# Designing a helical minibinder against precorrin-2 dehydrogenase

The binder covers a patch of precorrin-2 dehydrogenase from Bacillota where helices, loops and a strand meet. This surface mixes charged side chains, exposed backbone and a cluster of nonpolar residues.

Target sequence: MKQESSYFPVFIDLSDKKIVVVGGGTIACRRIKTLLPFVECLTVAAPVILPELQELALSKRICWVQERYRREQILDADLVLACTDDEQINDEIYSVCRCLGIMVNVCSDRRKCDFYFPGIVKKEDVVVGITANGKDHKRAKEVREKIEDLLEEEQKKWK

Starting binder, 65 residues: GTRETLRITRADIRRTRARVARLERQVAAAGGGAEGDRLREELRRARLALRRAHAYEERLERMLQ

The binder's first helix faces target Arg71 and Glu72. Its second runs from target Lys18, across the loop around Asp76, to the nonpolar cluster of Val96, Cys99, Leu100 and Ile102.

All structures and binding effects described here are computed, not measured. Each step edits the working design, the best so far, and only edits that improve on it are carried forward.

## Along the two helices

Step 1 is R52Y+R59M, on the second helix. Binder Arg52 hydrogen-bonds to the backbone of target Leu75 and Ala77 and rests against Leu100 and Ile102, while binder Arg59 touches target Cys99. The variant is predicted to bind more weakly. It has no reliable pose, and although lost backbone bonds are a plausible cause, the two edits cannot be separated.

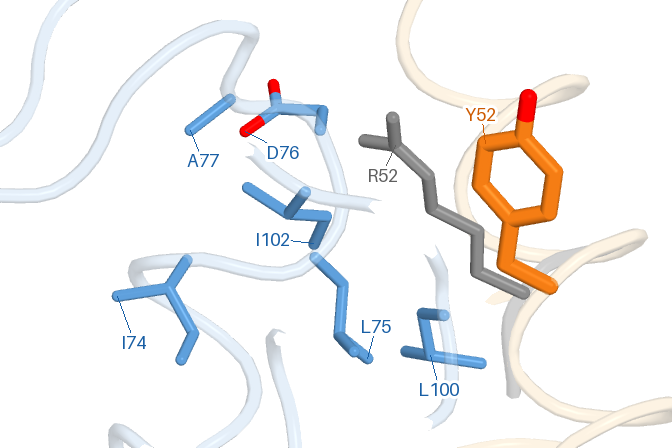
R52Y overlaid on the earlier pose near target Leu75, Ala77 and Leu100, with the old side chain gray, the new one orange and target residues blue. The close-ups each come from a single predicted structure, whose polar contacts are dashed; only those that persist from model to model count as bonds in the text.

Step 2, D12E, lengthens a first-helix acid that forms a salt bridge with target Arg71 and sits near the like-charged Glu72. Predicted binding is about unchanged, so Asp12 stays. Glu12 keeps the bridge and touches target Cys99, but in a different binding pose.

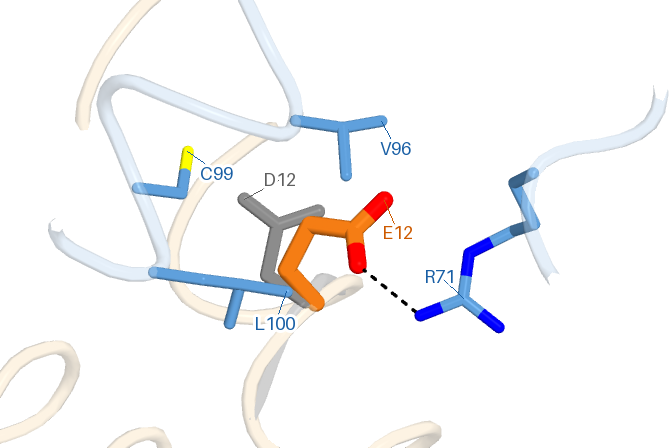
D12E near target Arg71 and Cys99, with the old binder overlaid on the new pose.

In step 3, T9D+R52W replaces first-helix Thr9, which grazes target Arg71, and the loop-binding Arg52. The predicted effect is strongly negative. No dependable pose emerges. Tryptophan probably cannot reproduce arginine's hydrogen bonds, though the new aspartate may also contribute.

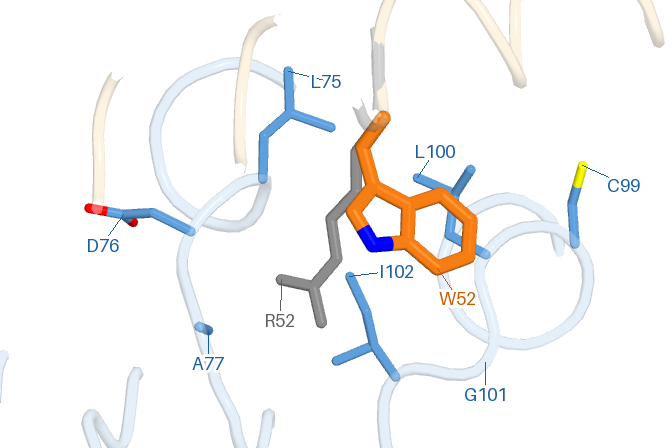
R52W overlaid on the earlier pose near target Leu75, Ala77 and Ile102.

Step 4 is R15E+Y56H. First-helix Arg15 pairs with target Glu72, and second-helix Tyr56 lies against target Arg71, Val96 and Cys99. The variant underperforms in silico, and its placement is uncertain. Charge repulsion at position 15 or the smaller ring at 56 could be responsible.

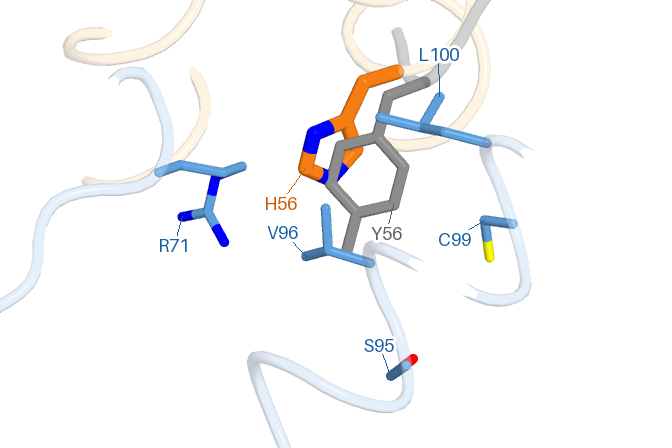
Y56H beside target Arg71, Val96 and Cys99.

Step 5, R15Y+R45Y, replaces the partner of target Glu72 along with second-helix Arg45. The latter touches target Lys18 and Asp76, hydrogen-bonds to the Asp76 backbone and forms a salt bridge with Asp78. The edits are predicted to destabilize the complex greatly. There is no trustworthy pose, but neutral tyrosines cannot supply either salt bridge.

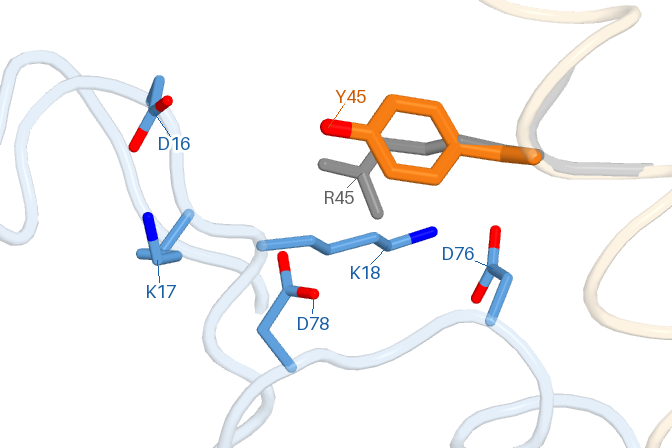
R45Y overlaid on the earlier pose near target Lys18, Asp76 and Asp78.

Step 6, T9V, swaps a hydroxyl for a methyl group where the binder brushes target Arg71. The predicted effect is neutral, and the edit is not kept. Valine makes equally little contact, while binder Asp12 loses its bridge to that arginine.

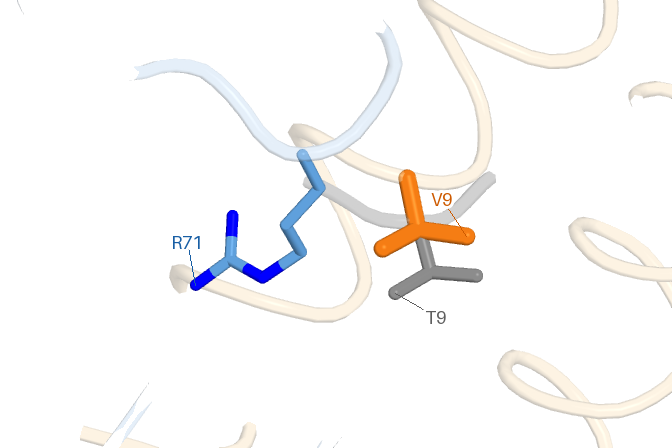
T9V beside target Arg71.

## The acidic patch around target Asp76

Step 7, R45L, changes only the arginine that spans target Lys18, Asp76 and Asp78. The variant is predicted to bind far more weakly and cannot be placed with confidence. A short, branched hydrocarbon probably suits this charged patch poorly.

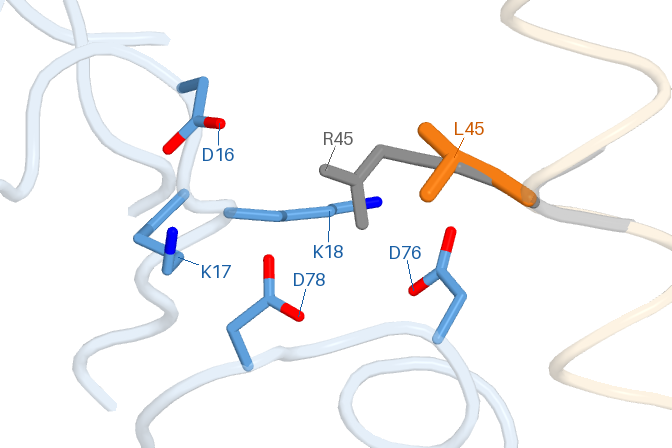
R45L overlaid on the earlier pose near target Lys18, Asp76 and Asp78.

In step 8, R15L+R45E replaces the arginines paired with target Glu72 and Asp78. It underperforms badly in silico, with no settled pose. Both positive charges are gone, and the new glutamate may be repelled by the target's aspartates.

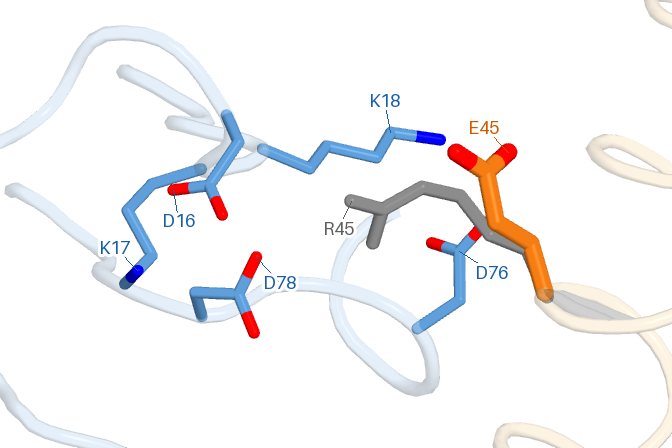
R45E overlaid on the earlier pose near target Asp76 and Asp78.

## The rim at target Arg71 and Leu100

Step 9 is T9V+A55I. Binder Thr9 scarcely reaches target Arg71, and second-helix Ala55 only skims target Leu100. The pair is predicted to bind more tightly and enters the working design. Val9 now packs against Arg71, and Ile55 against Leu100. Since T9V alone is neutral, the gain probably comes from isoleucine's added nonpolar contact, alone or in concert with valine.

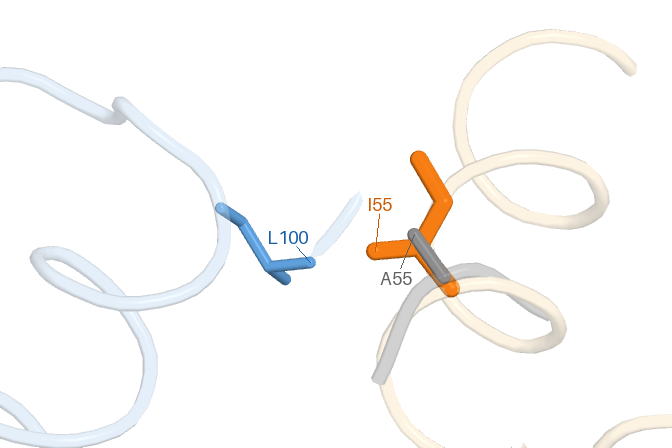
A55I beside target Leu100.

Step 10, I8Q, alters a first-helix isoleucine in faint contact with target Arg71. The predicted effect is positive, and the edit is kept. Gln8 hydrogen-bonds to Arg71, which suggests that an amide oxygen serves this donor-rich side chain better than a hydrocarbon does.

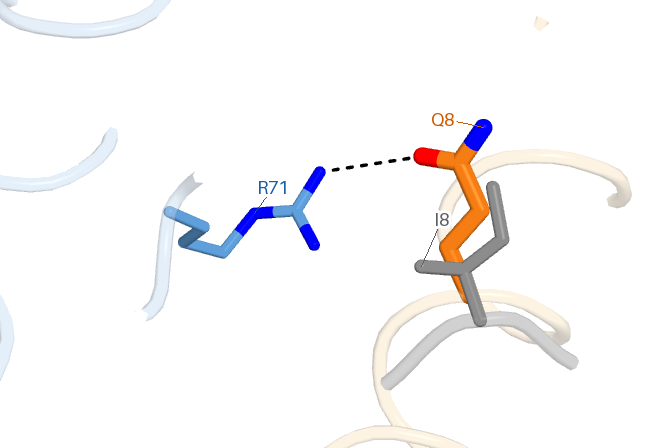
I8Q beside target Arg71.

## Charge pairs and the nonpolar cluster

Step 11, R45E, reverses the charge of the binder residue that meets target Lys18, Asp76 and Asp78. It is predicted to destabilize the complex severely. No reliable pose remains, plausibly because attraction to the aspartates becomes repulsion.

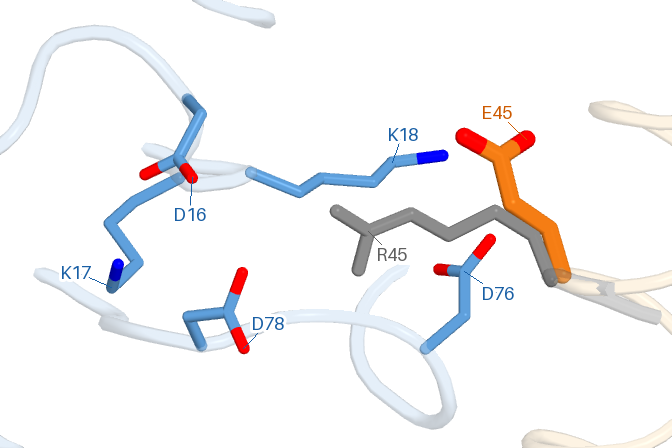
R45E beside target Lys18, Asp76 and Asp78.

Step 12 is T5W+Y56I. First-helix Thr5 grazes target Arg71, while binder Tyr56 covers target Arg71, Val96 and Cys99. The variant is predicted to bind much more weakly. Trp5 reaches target Glu92, and Ile56 touches target Leu100 in place of tyrosine's partners. Losing the broad ring is a likely cost, though neither edit is tested alone.

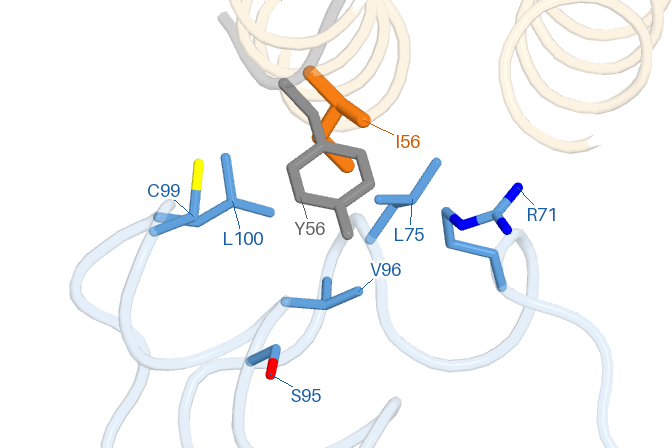
Y56I among target Arg71, Val96, Cys99 and Leu100.

Step 13, R15Y, changes only the salt-bridge partner of target Glu72. The predicted effect is negative. Tyr15 finds no lasting contact with the target, so the charge pair appears to be lost without compensation.

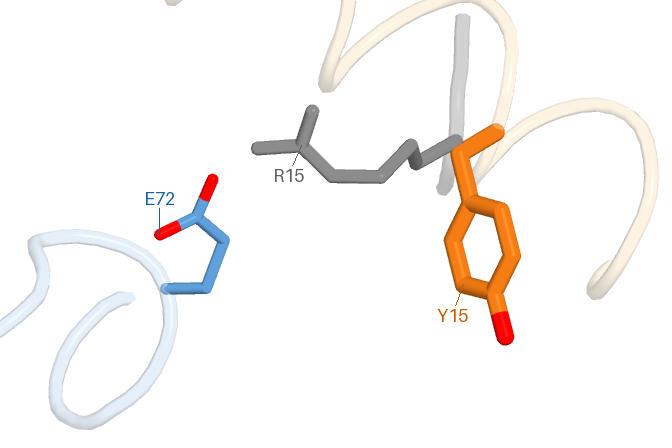
R15Y beside target Glu72.

Step 14, I55W, enlarges the binder side chain lying against target Leu100. This variant underperforms in silico. Trp55 still touches Leu100, so the contacts do not explain the result; the rigid ring may simply fit less well.

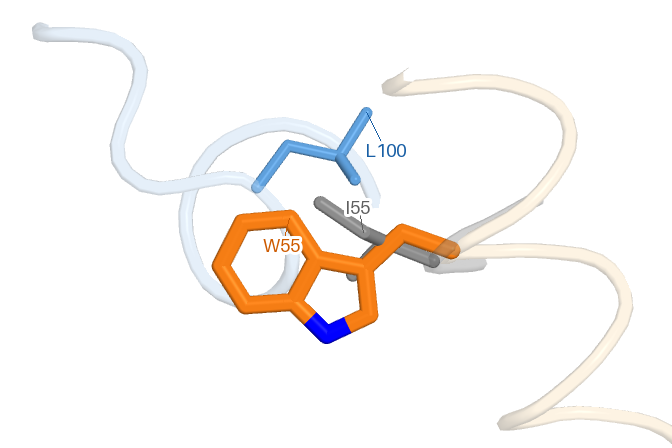
I55W beside target Leu100.

## The loop around target Leu75 and its neighboring helix

In step 15, R45M replaces the arginine that touches target Lys18 and Asp76 and pairs with Asp78. The predicted effect is strongly negative. Met45 retains the packing but loses the backbone hydrogen bond and the salt bridge, suggesting that arginine's charged tip matters beyond its length.

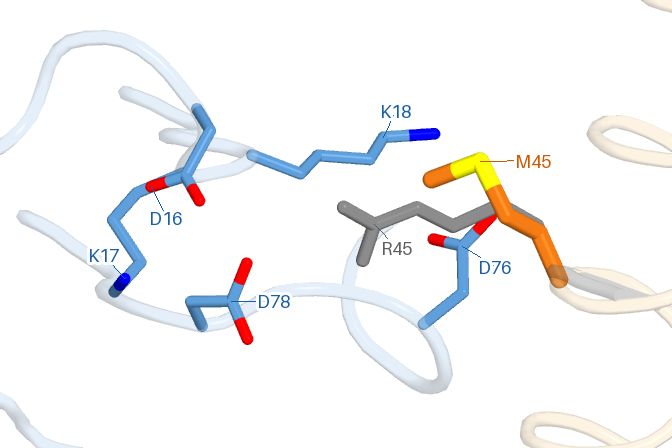
R45M beside target Lys18, Asp76 and Asp78.

Step 16 is R52I. In the working design, Arg52 bonds to the backbone of target Leu75 and Ala77 and lies against Leu75, Leu100 and Ile102. The variant is predicted to bind far more weakly, and its pose is unresolved. Isoleucine's side chain has no donor for backbone carbonyls, which likely explains the loss.

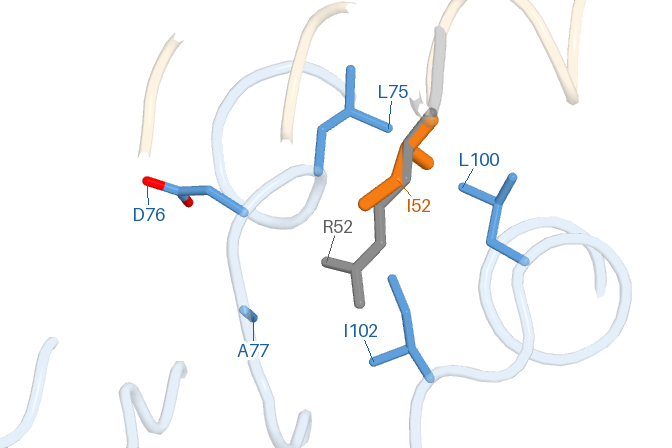
R52I overlaid on the earlier pose near target Leu75, Ala77, Leu100 and Ile102.

Step 17, A49W, changes a second-helix alanine resting on target Leu75. It underperforms by a wide margin in silico. Trp49 contacts target Glu72 and Leu75 and even hydrogen-bonds to the Glu72 backbone. These contacts do not account for the loss, but its bulk may disturb how the helix sits.

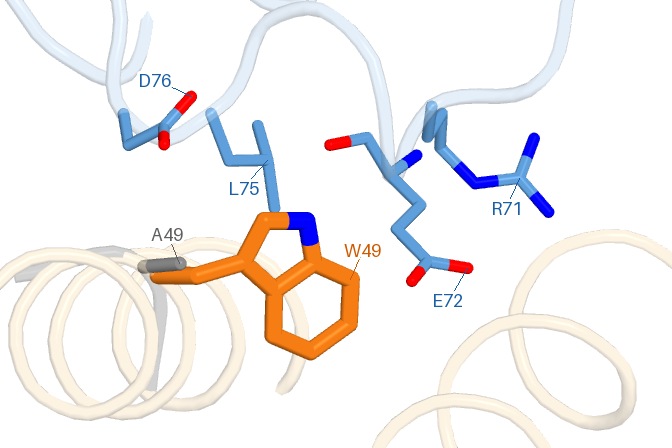
A49W beside target Glu72 and Leu75.

Step 18, A49L, replaces the same alanine over target Leu75. The edit is predicted to destabilize the complex. Leu49 touches target Glu72 and Leu75, while binder Arg45 shifts its salt bridge from target Asp78 to Asp76 and approaches the positive Lys18. Extra volume at 49 seems to unsettle the neighboring contacts.

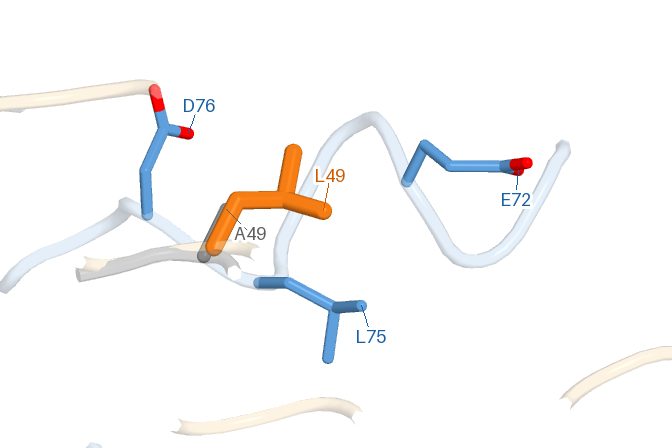
A49L beside target Glu72, Leu75 and Asp76.

Step 19 applies D12E to the current working design, where Asp12 pairs with target Arg71 near Glu72. The variant outperforms in silico, and the edit is kept. Glu12 preserves the salt bridge and packs against both residues, although the like charge remains close. The added packing may explain the gain. The same edit is neutral in step 2, so its value apparently depends on the edits adopted since.

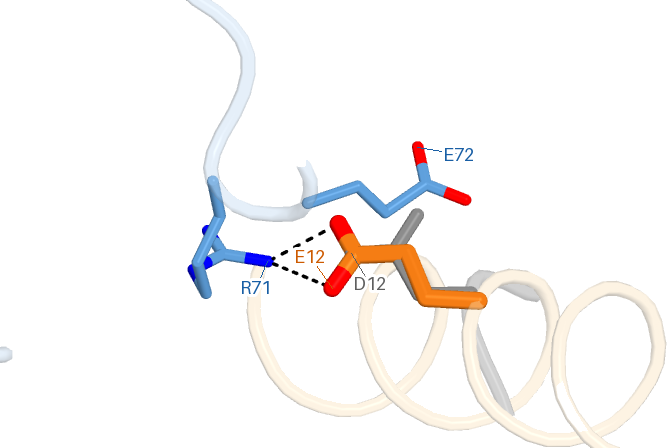
D12E beside target Arg71 and Glu72.

## The whole interface

The best design carries I8Q+T9V+D12E+A55I and is predicted to bind far more tightly than the start, with a confidently modelled interface.

Final sequence: GTRETLRQVRAEIRRTRARVARLERQVAAAGGGAEGDRLREELRRARLALRRAHIYEERLERMLQ

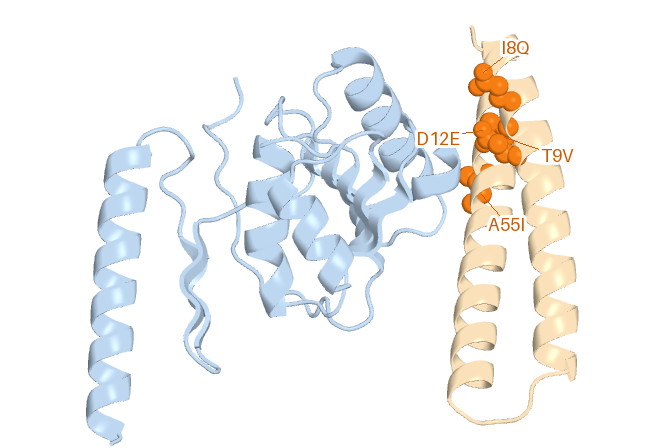
The final complex, with the target pale blue, the binder pale orange and side chains that differ from the start as orange spheres.

The predictions favor arginine at three binder positions: 52 to bond to the target's loop backbone, 45 to meet the patch around target Asp76, and 15 to pair with target Glu72. The exact role of Arg45 is less certain, since the final model shows only its packing against target Lys18 and Asp76.

Around target Arg71, they favor a hydrogen-bonding glutamine at binder position 8 and glutamate at 12, with valine at 9 compatible. Over the nonpolar cluster, they favor a medium-sized hydrophobe, isoleucine, at 55 and probably tyrosine at 56, though the evidence there comes only from paired edits.

They disfavor neutral or acidic replacements for the three arginines, tryptophan at 55, and bulky side chains at 49, where alanine fares best against target Leu75.